# Nanobody mutations against an archease domain-containing protein

A glutamate on a helix, close to a strand and a proline-rich loop, was the landmark of the site studied here. The target was an archease domain-containing protein from a Deltaproteobacteria bacterium, and the binder was a 113-residue nanobody. All structures were computed, and every reported effect rests on a model's assessment of the interface rather than on measurement.

Target sequence: MTEKTPDFEIVNHTADLGMLVRGKDLQDLFVSAATALAGLLARRNSNKPPTQVPISLEGEDLTDTFVRWLGEILYLFNGEGLLFTGVSKFTLSPPRYVEAIVLAAPYDPEKDEIVHEIKAVTYHQASVSQVSDGWEARVIFDL

Starting nanobody: QVQLQESGGGLVQPGGSLRLSCAASGTILSEHHTGWYRQAPGKERELVASIMKSGKTAYAESVEGRFTISRDNVKNTLYLQMNSLKPEDTAMYYCRDVNSDSWGQGTQVTVSS

In silico complex, binder last:
Amino acid sequence: MTEKTPDFEIVNHTADLGMLVRGKDLQDLFVSAATALAGLLARRNSNKPPTQVPISLEGEDLTDTFVRWLGEILYLFNGEGLLFTGVSKFTLSPPRYVEAIVLAAPYDPEKDEIVHEIKAVTYHQASVSQVSDGWEARVIFDL
Amino acid sequence: QVQLQESGGGLVQPGGSLRLSCAASGTILSEHHTGWYRQAPGKERELVASIMKSGKTAYAESVEGRFTISRDNVKNTLYLQMNSLKPEDTAMYYCRDVNSDSWGQGTQVTVSS
């Protein structure tokens, strides 16, 4: 049983929250970004069984697809009380279509701790770029 | 107080069918993610099928194509139609309101010749 440890760093001033995420390929990048966002939303101390949530989306380009992907992950928490814990399937095909089965668990207000109250994933300075040994993405959240 | 009551389990031969029901009170199933889980003796409880409040569904690989989850919003009842049953489907089956993390007490399904 292994949870993903994302390669990311927080990029912010006190008024904004952003992150820079890295992945060895696009699947790793998207999953790492979702994992990082989940950690920015809440510290999960509970061990409730997850459920599966199918997600299907299409963006206009790779960056838009990435922002929309994180928007779905955010909505699961803000709208449903379900915190992303991983994927059982993930396909990005072509760079604009995501088909995934997400694993998510209910937030436990007695054991889990809210970290940030994030309102939205923004397009401001959002980017997804190929780098020498993988991929890198930048995104800024609205608090 | 959320209450979930499963029914419809029993003994069935391989290849047979059963329909499980989960009647709910104290919650509105159509407003939550809900699902069926199962637990065989000595094993961990595993997800079998889920239905989102939107109506989208997902299934464990081992049951896909054989099981169908559905919800009757008028009766506030969750269903699991189980076809082409196999001995490895033998387990106690539980329904769950995922958002409130509420569970029923289970209904036994036994598949044997």

Residues are numbered sequentially along each chain, not by an antibody scheme. In the starting model, the landmark target residue, Glu80, was approached by all three nanobody CDR loops, through His33 (CDR1), Lys53 (CDR2) and Asn99 (CDR3). CDR2 also lay along the target strand from Gln52 to Pro54, while CDR3 reached target Lys48, Pro49, Thr51 and Pro106. Each design was built on and compared with the template, meaning the best design up to that point.

## H33F, K56W and A58S

The combination of H33F in CDR1 with K56W and A58S in CDR2 was predicted to be strongly deleterious. In the template, His33 hydrogen-bonded to target Glu80 and rested against Leu82, Lys56 grazed Pro54, and Ala58 contacted Gln52. The mutant could not be placed reliably on the target, so there were no new contacts to inspect and no single mutation could be blamed.

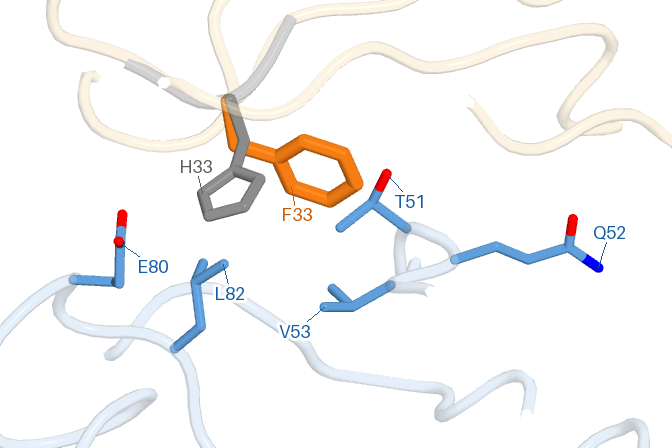
H33F laid onto the earlier pose near target Thr51, Val53, Glu80 and Leu82, with the old side chain gray, the new one orange and target residues blue. These views use one predicted model apiece and draw its polar contacts as dashes; only those that persist from model to model count as bonds in the text.

## H33K

On its own, H33K was expected to reduce affinity sharply. A lysine might seem a natural partner for target Glu80, but the model found no convincing binding arrangement. Histidine had offered both a polar group and a flat ring against target Leu82, and a flexible, charged chain probably could not replace that ring.

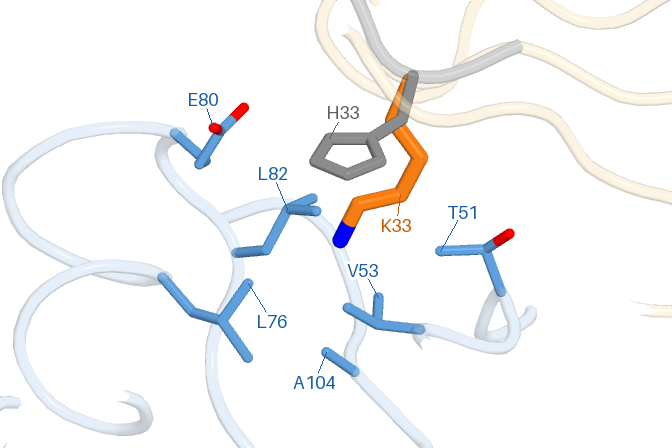
H33K laid onto the earlier pose, with target Thr51, Val53, Leu76, Glu80 and Leu82.

## A58Y

With A58Y in CDR2, the modelled interface improved. Alanine had reached only target Gln52, whereas tyrosine hydrogen-bonded to that residue and lay against it, Pro54 and Ile101. The ring plausibly covered nonpolar strand surface beyond the reach of a methyl group.

Neighboring contacts shifted too. Nanobody His33 gained contact with target Thr51, and Met52 with Glu80, while Tyr37 and Ser50 lost hydrogen bonds to the target backbone and Leu47 left Thr51. This design became the template.

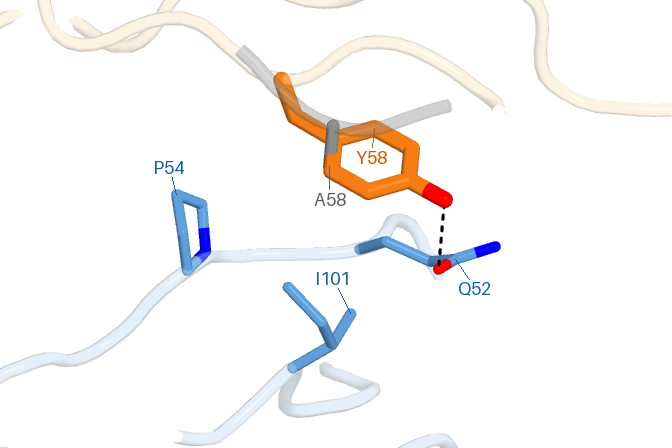
A58Y with target Gln52, Pro54 and Ile101.

## H33F and K56R

Pairing H33F with K56R was predicted to boost binding. His33, which in this template hydrogen-bonded to target Thr51 and touched Leu82, gave way to a phenyl ring nestled among Thr51, Val53, Glu80 and Leu82. In CDR2, Lys56 had contacted target Pro54 and bonded to its backbone, whereas arginine formed a salt bridge with Glu72 on the helix.

Broader packing or the new charge pair could have outweighed the lost hydrogen bonds, including that from Tyr58 to target Gln52, but their contributions were not separated. Both mutations were carried forward. The result also showed that Phe33 was tolerated in at least this setting.

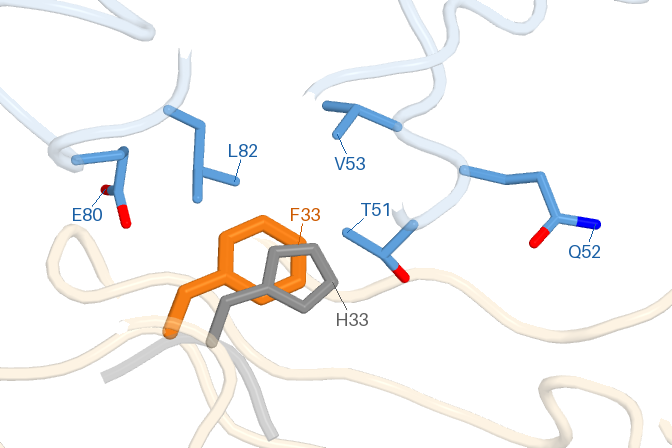
H33F with target Thr51, Gln52, Val53, Glu80 and Leu82.

## F33N

F33N was heavily disfavored by the calculation. Asparagine hydrogen-bonded to the backbone of target Glu80 and still touched Leu82, but gave up the ring's packing against Thr51, Val53 and Glu80. Framework Tyr37 also lost a hydrogen bond to target Thr51. Together with the lysine result, this suggested that position 33 needed a ring to fill its space more than it needed a polar partner for Glu80.

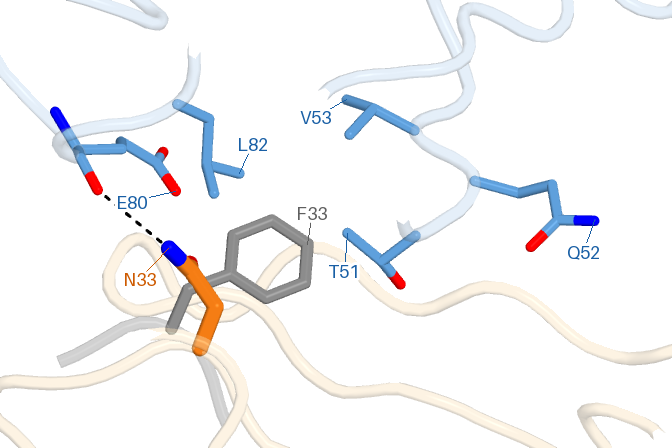
F33N with target Thr51, Gln52, Val53, Glu80 and Leu82.

## T57R, R96G and N99D

The modelled interface deteriorated markedly when T57R in CDR2 was combined with R96G and N99D in CDR3. Position 57 only brushed target Pro54, before and after. Glycine removed the hydrogen bond from Arg96 to the backbone of target Pro49. Asp99 abandoned the bond that asparagine had made to the Glu80 backbone, instead forming a salt bridge with target Lys48 and touching Pro106.

Nanobody Val98, Asp101 and Tyr37 also lost contacts, although Lys53 gained some at target Gly79 and Glu80. Weakened anchoring of CDR3 was a likely cause, but the mutations were not tested singly. The template was kept.

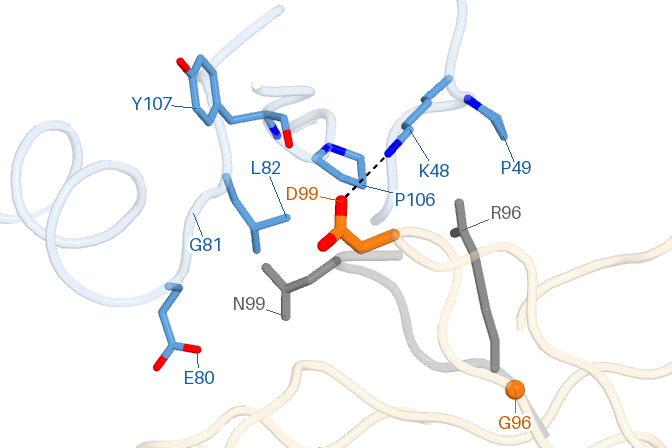
N99D and R96G with target Lys48, Pro49, Glu80, Leu82 and Pro106.

## Y58E

A large loss of affinity was predicted for Y58E. Glutamate still touched target Pro54, as tyrosine did in this template, but it put a charge beside a nonpolar surface that probably suited a ring better. The effects spread: Phe33 lost contact with target Thr51, and Ser54 and Arg96 lost hydrogen bonds to Glu80 and Pro49, respectively. New contacts from Leu47 to the target strand and from Arg96 to Thr51 evidently did not compensate.

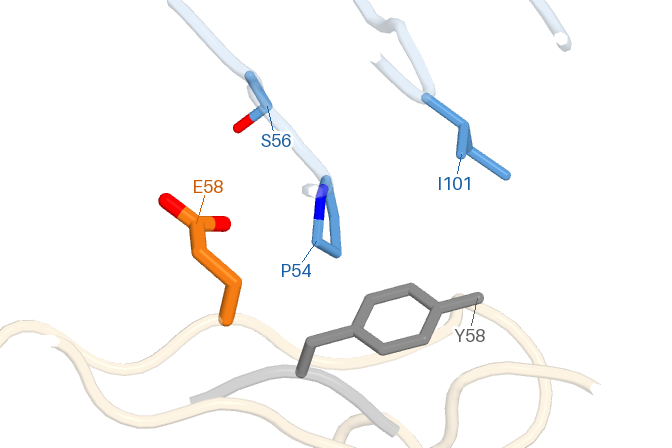
Y58E with target Pro54, Ser56 and Ile101.

## N99S

The CDR3 mutation N99S was predicted to diminish binding. Asparagine had hydrogen-bonded to the backbone of target Glu80, while serine only skimmed Glu80 and Pro106, apparently too short to make the same bond. Nanobody Lys53 picked up a hydrogen bond to the Gly79 backbone, but the template, with Asn99, stayed ahead.

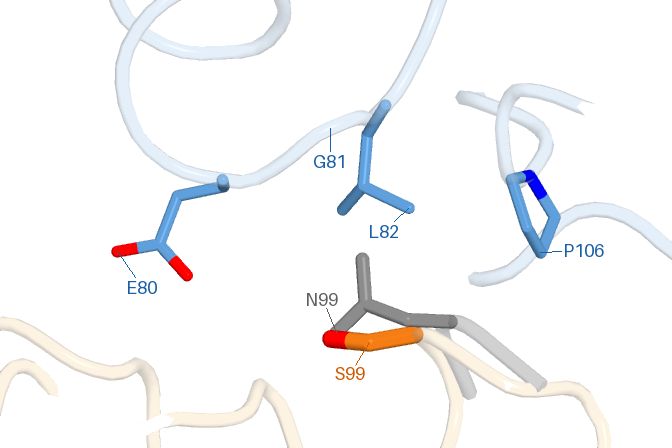
N99S with target Glu80, Gly81, Leu82 and Pro106.

## F33H, T57Y and S100Q

Together, F33H, T57Y and S100Q were expected to enhance affinity. The restored His33 hydrogen-bonded to target Thr51 and packed against it and Leu82, losing phenylalanine's contacts with Val53 and Glu80. Tyr57 in CDR2 remained at the fringe of target Pro54, and Gln100 in CDR3 made no lasting contact where serine had grazed Lys48.

Nearby, Arg56 gained packing on target Pro54 and Tyr58 recovered its hydrogen bond to Gln52, while Tyr37 lost its bond to Thr51. A better-seated CDR2 may have helped, but the contacts did not reveal which mutation mattered. All three entered the template.

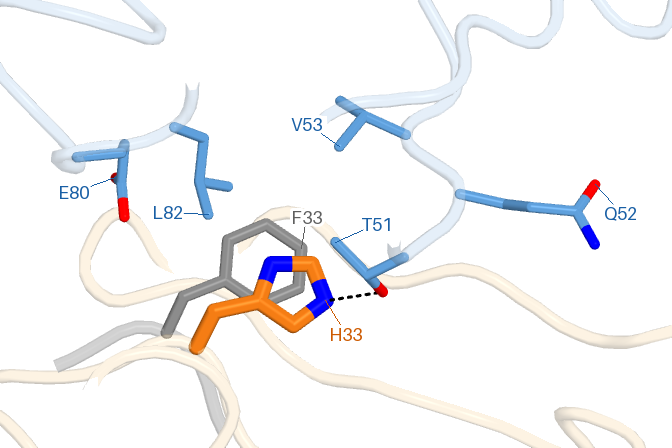
F33H with target Thr51, Gln52, Val53, Glu80 and Leu82.

## Y58R and N99T

Y58R with N99T was strongly disfavored by the calculation. The nanobody adopted a different pose, giving up the hold of Tyr58 on target Gln52, Pro54 and Ile101 and of Asn99 on the Glu80 backbone. Arg58 instead met target Pro109 and Glu110, and Thr99 met Arg43 and Val115. These contacts belonged to another arrangement and said little about either residue's fit at the original site.

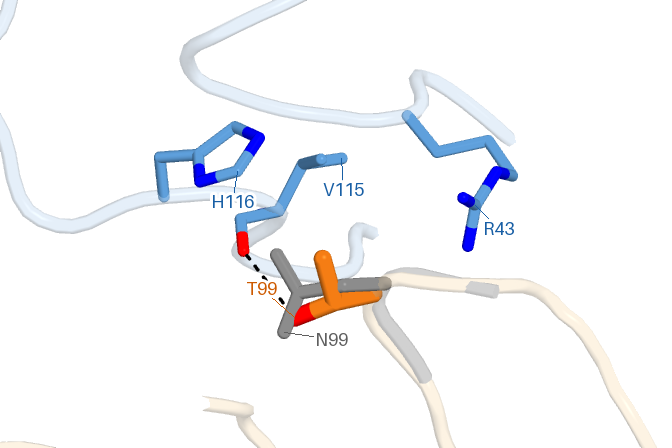
N99T with target Arg43, Val115 and His116, the old binder laid onto the new pose.

## M52F, Y58A and N99L

M52F, Y58A and N99L in combination were predicted to be highly deleterious, and no trustworthy pose emerged. In CDR2, Met52 had fitted against target Val53 and Glu80, where a rigid ring might be harder to accommodate. Alanine removed the Tyr58 ring, and the leucine side chain could not reproduce the hydrogen bond of Asn99. Any of these could have contributed.

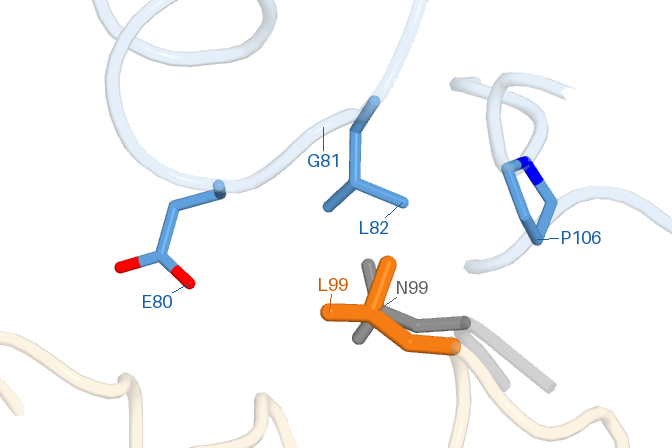
N99L with target Glu80, Gly81, Leu82 and Pro106.

## S50N

S50N in CDR2 was expected to reduce affinity. Serine had made only glancing contact with target Thr51 and Gln52, while asparagine hydrogen-bonded to Thr51 and the Gln52 backbone. The added bonds did not explain the decline. Crowding against the strand, or the cost of burying an amide, was a possible reason.

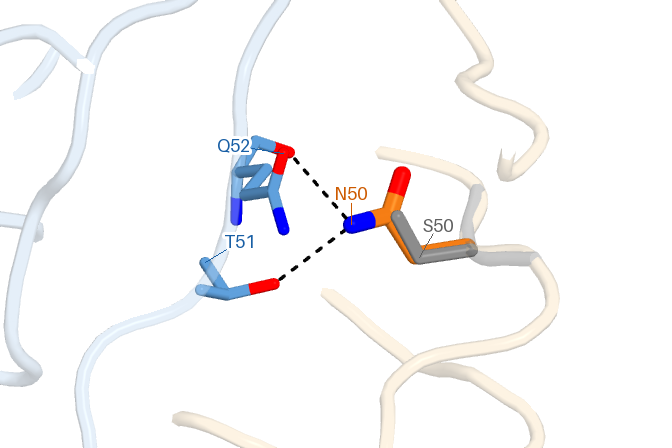
S50N with target Thr51 and Gln52.

## S50H

The modelled interface deteriorated severely with S50H. Replacing the small serine beside target Thr51 and Gln52 with a ring left the complex without a dependable pose. That histidine fared worse than asparagine was consistent with limited room at this position.

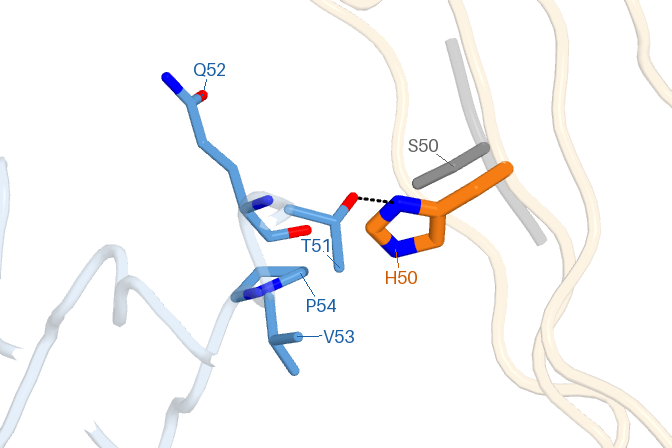
S50H with target Thr51, Gln52, Val53 and Pro54.

## K53Y and D101E

K53Y in CDR2 with D101E in CDR3 was predicted to diminish binding greatly. In the template, the backbone of Lys53 hydrogen-bonded to target Glu80, and Asp101 lay against target Lys48. Tyrosine removed a positive charge near Glu80 and glutamate lengthened the side chain facing Lys48, but the mutant's placement was too uncertain to tell which mattered.

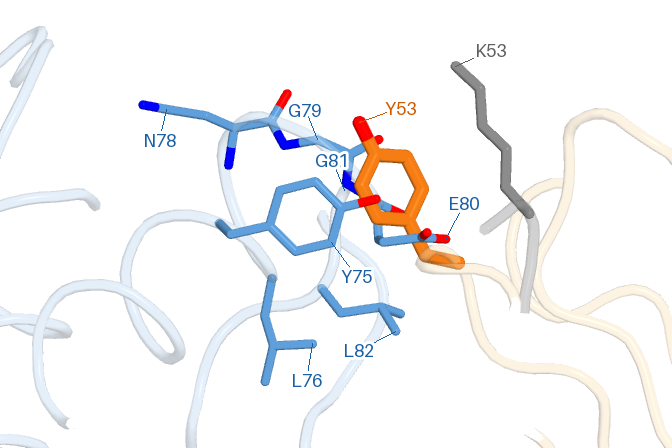
K53Y laid onto the earlier pose, with target Tyr75, Leu76, Gly79, Glu80 and Leu82.

## S54I and Y58E

The CDR2 pair S54I and Y58E was also predicted to be very deleterious, with no credible docking. The backbone of Ser54 had hydrogen-bonded to target Glu80, and Tyr58 had covered Gln52, Pro54 and Ile101. Because Y58E alone had already fared badly on an earlier template, the effect of isoleucine remained unknown.

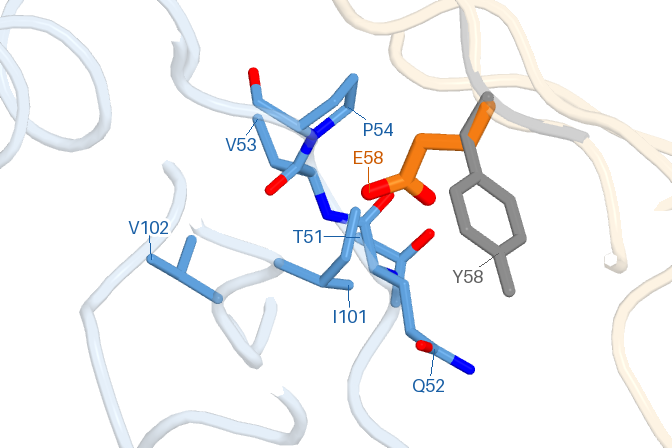
Y58E laid onto the earlier pose, with target Gln52, Val53, Pro54 and Ile101.

## The final design

The best design overall came from the F33H, T57Y and S100Q step. It differed from the start by K56R, T57Y, A58Y and S100Q, with position 33 back at histidine. Its interface was modelled with confidence, and it was predicted to bind far better than the starting nanobody.

Final nanobody: QVQLQESGGGLVQPGGSLRLSCAASGTILSEHHTGWYRQAPGKERELVASIMKSGRYYYAESVEGRFTISRDNVKNTLYLQMNSLKPEDTAMYYCRDVNQDSWGQGTQVTVSS

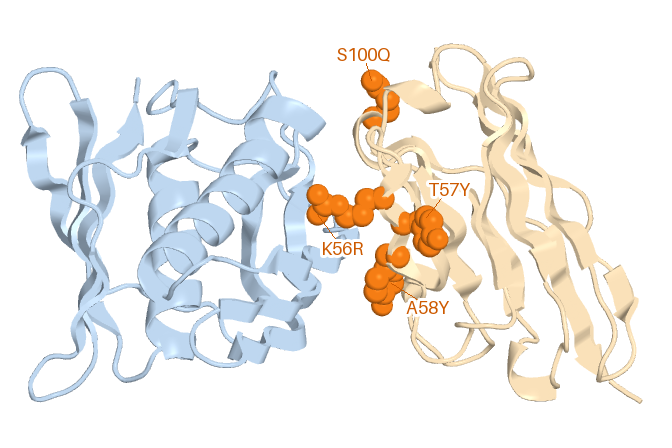
The final complex, with the target pale blue, the binder pale orange and side chains that differ from the start as orange spheres.

## What the predictions favored at this site

The predictions favored rings at two nanobody positions: tyrosine at 58, over target Gln52, Pro54 and Ile101, and histidine or phenylalanine at 33, against Thr51 and Leu82. Target Glu80 was held by the backbones of Lys53 and Ser54, by packing from Met52, and by an Asn99 hydrogen bond to its own backbone. Arg56 paired with target Glu72 and Arg96 bonded to the Pro49 backbone, although neither was tested alone. Tyr57 and Gln100 had no clear interface role.

The calculations argued against lysine or asparagine at 33, glutamate at 58, shortening Asn99 to serine, and enlarging Ser50. New hydrogen bonds or salt bridges did not rescue designs that gave up ring packing or existing backbone bonds.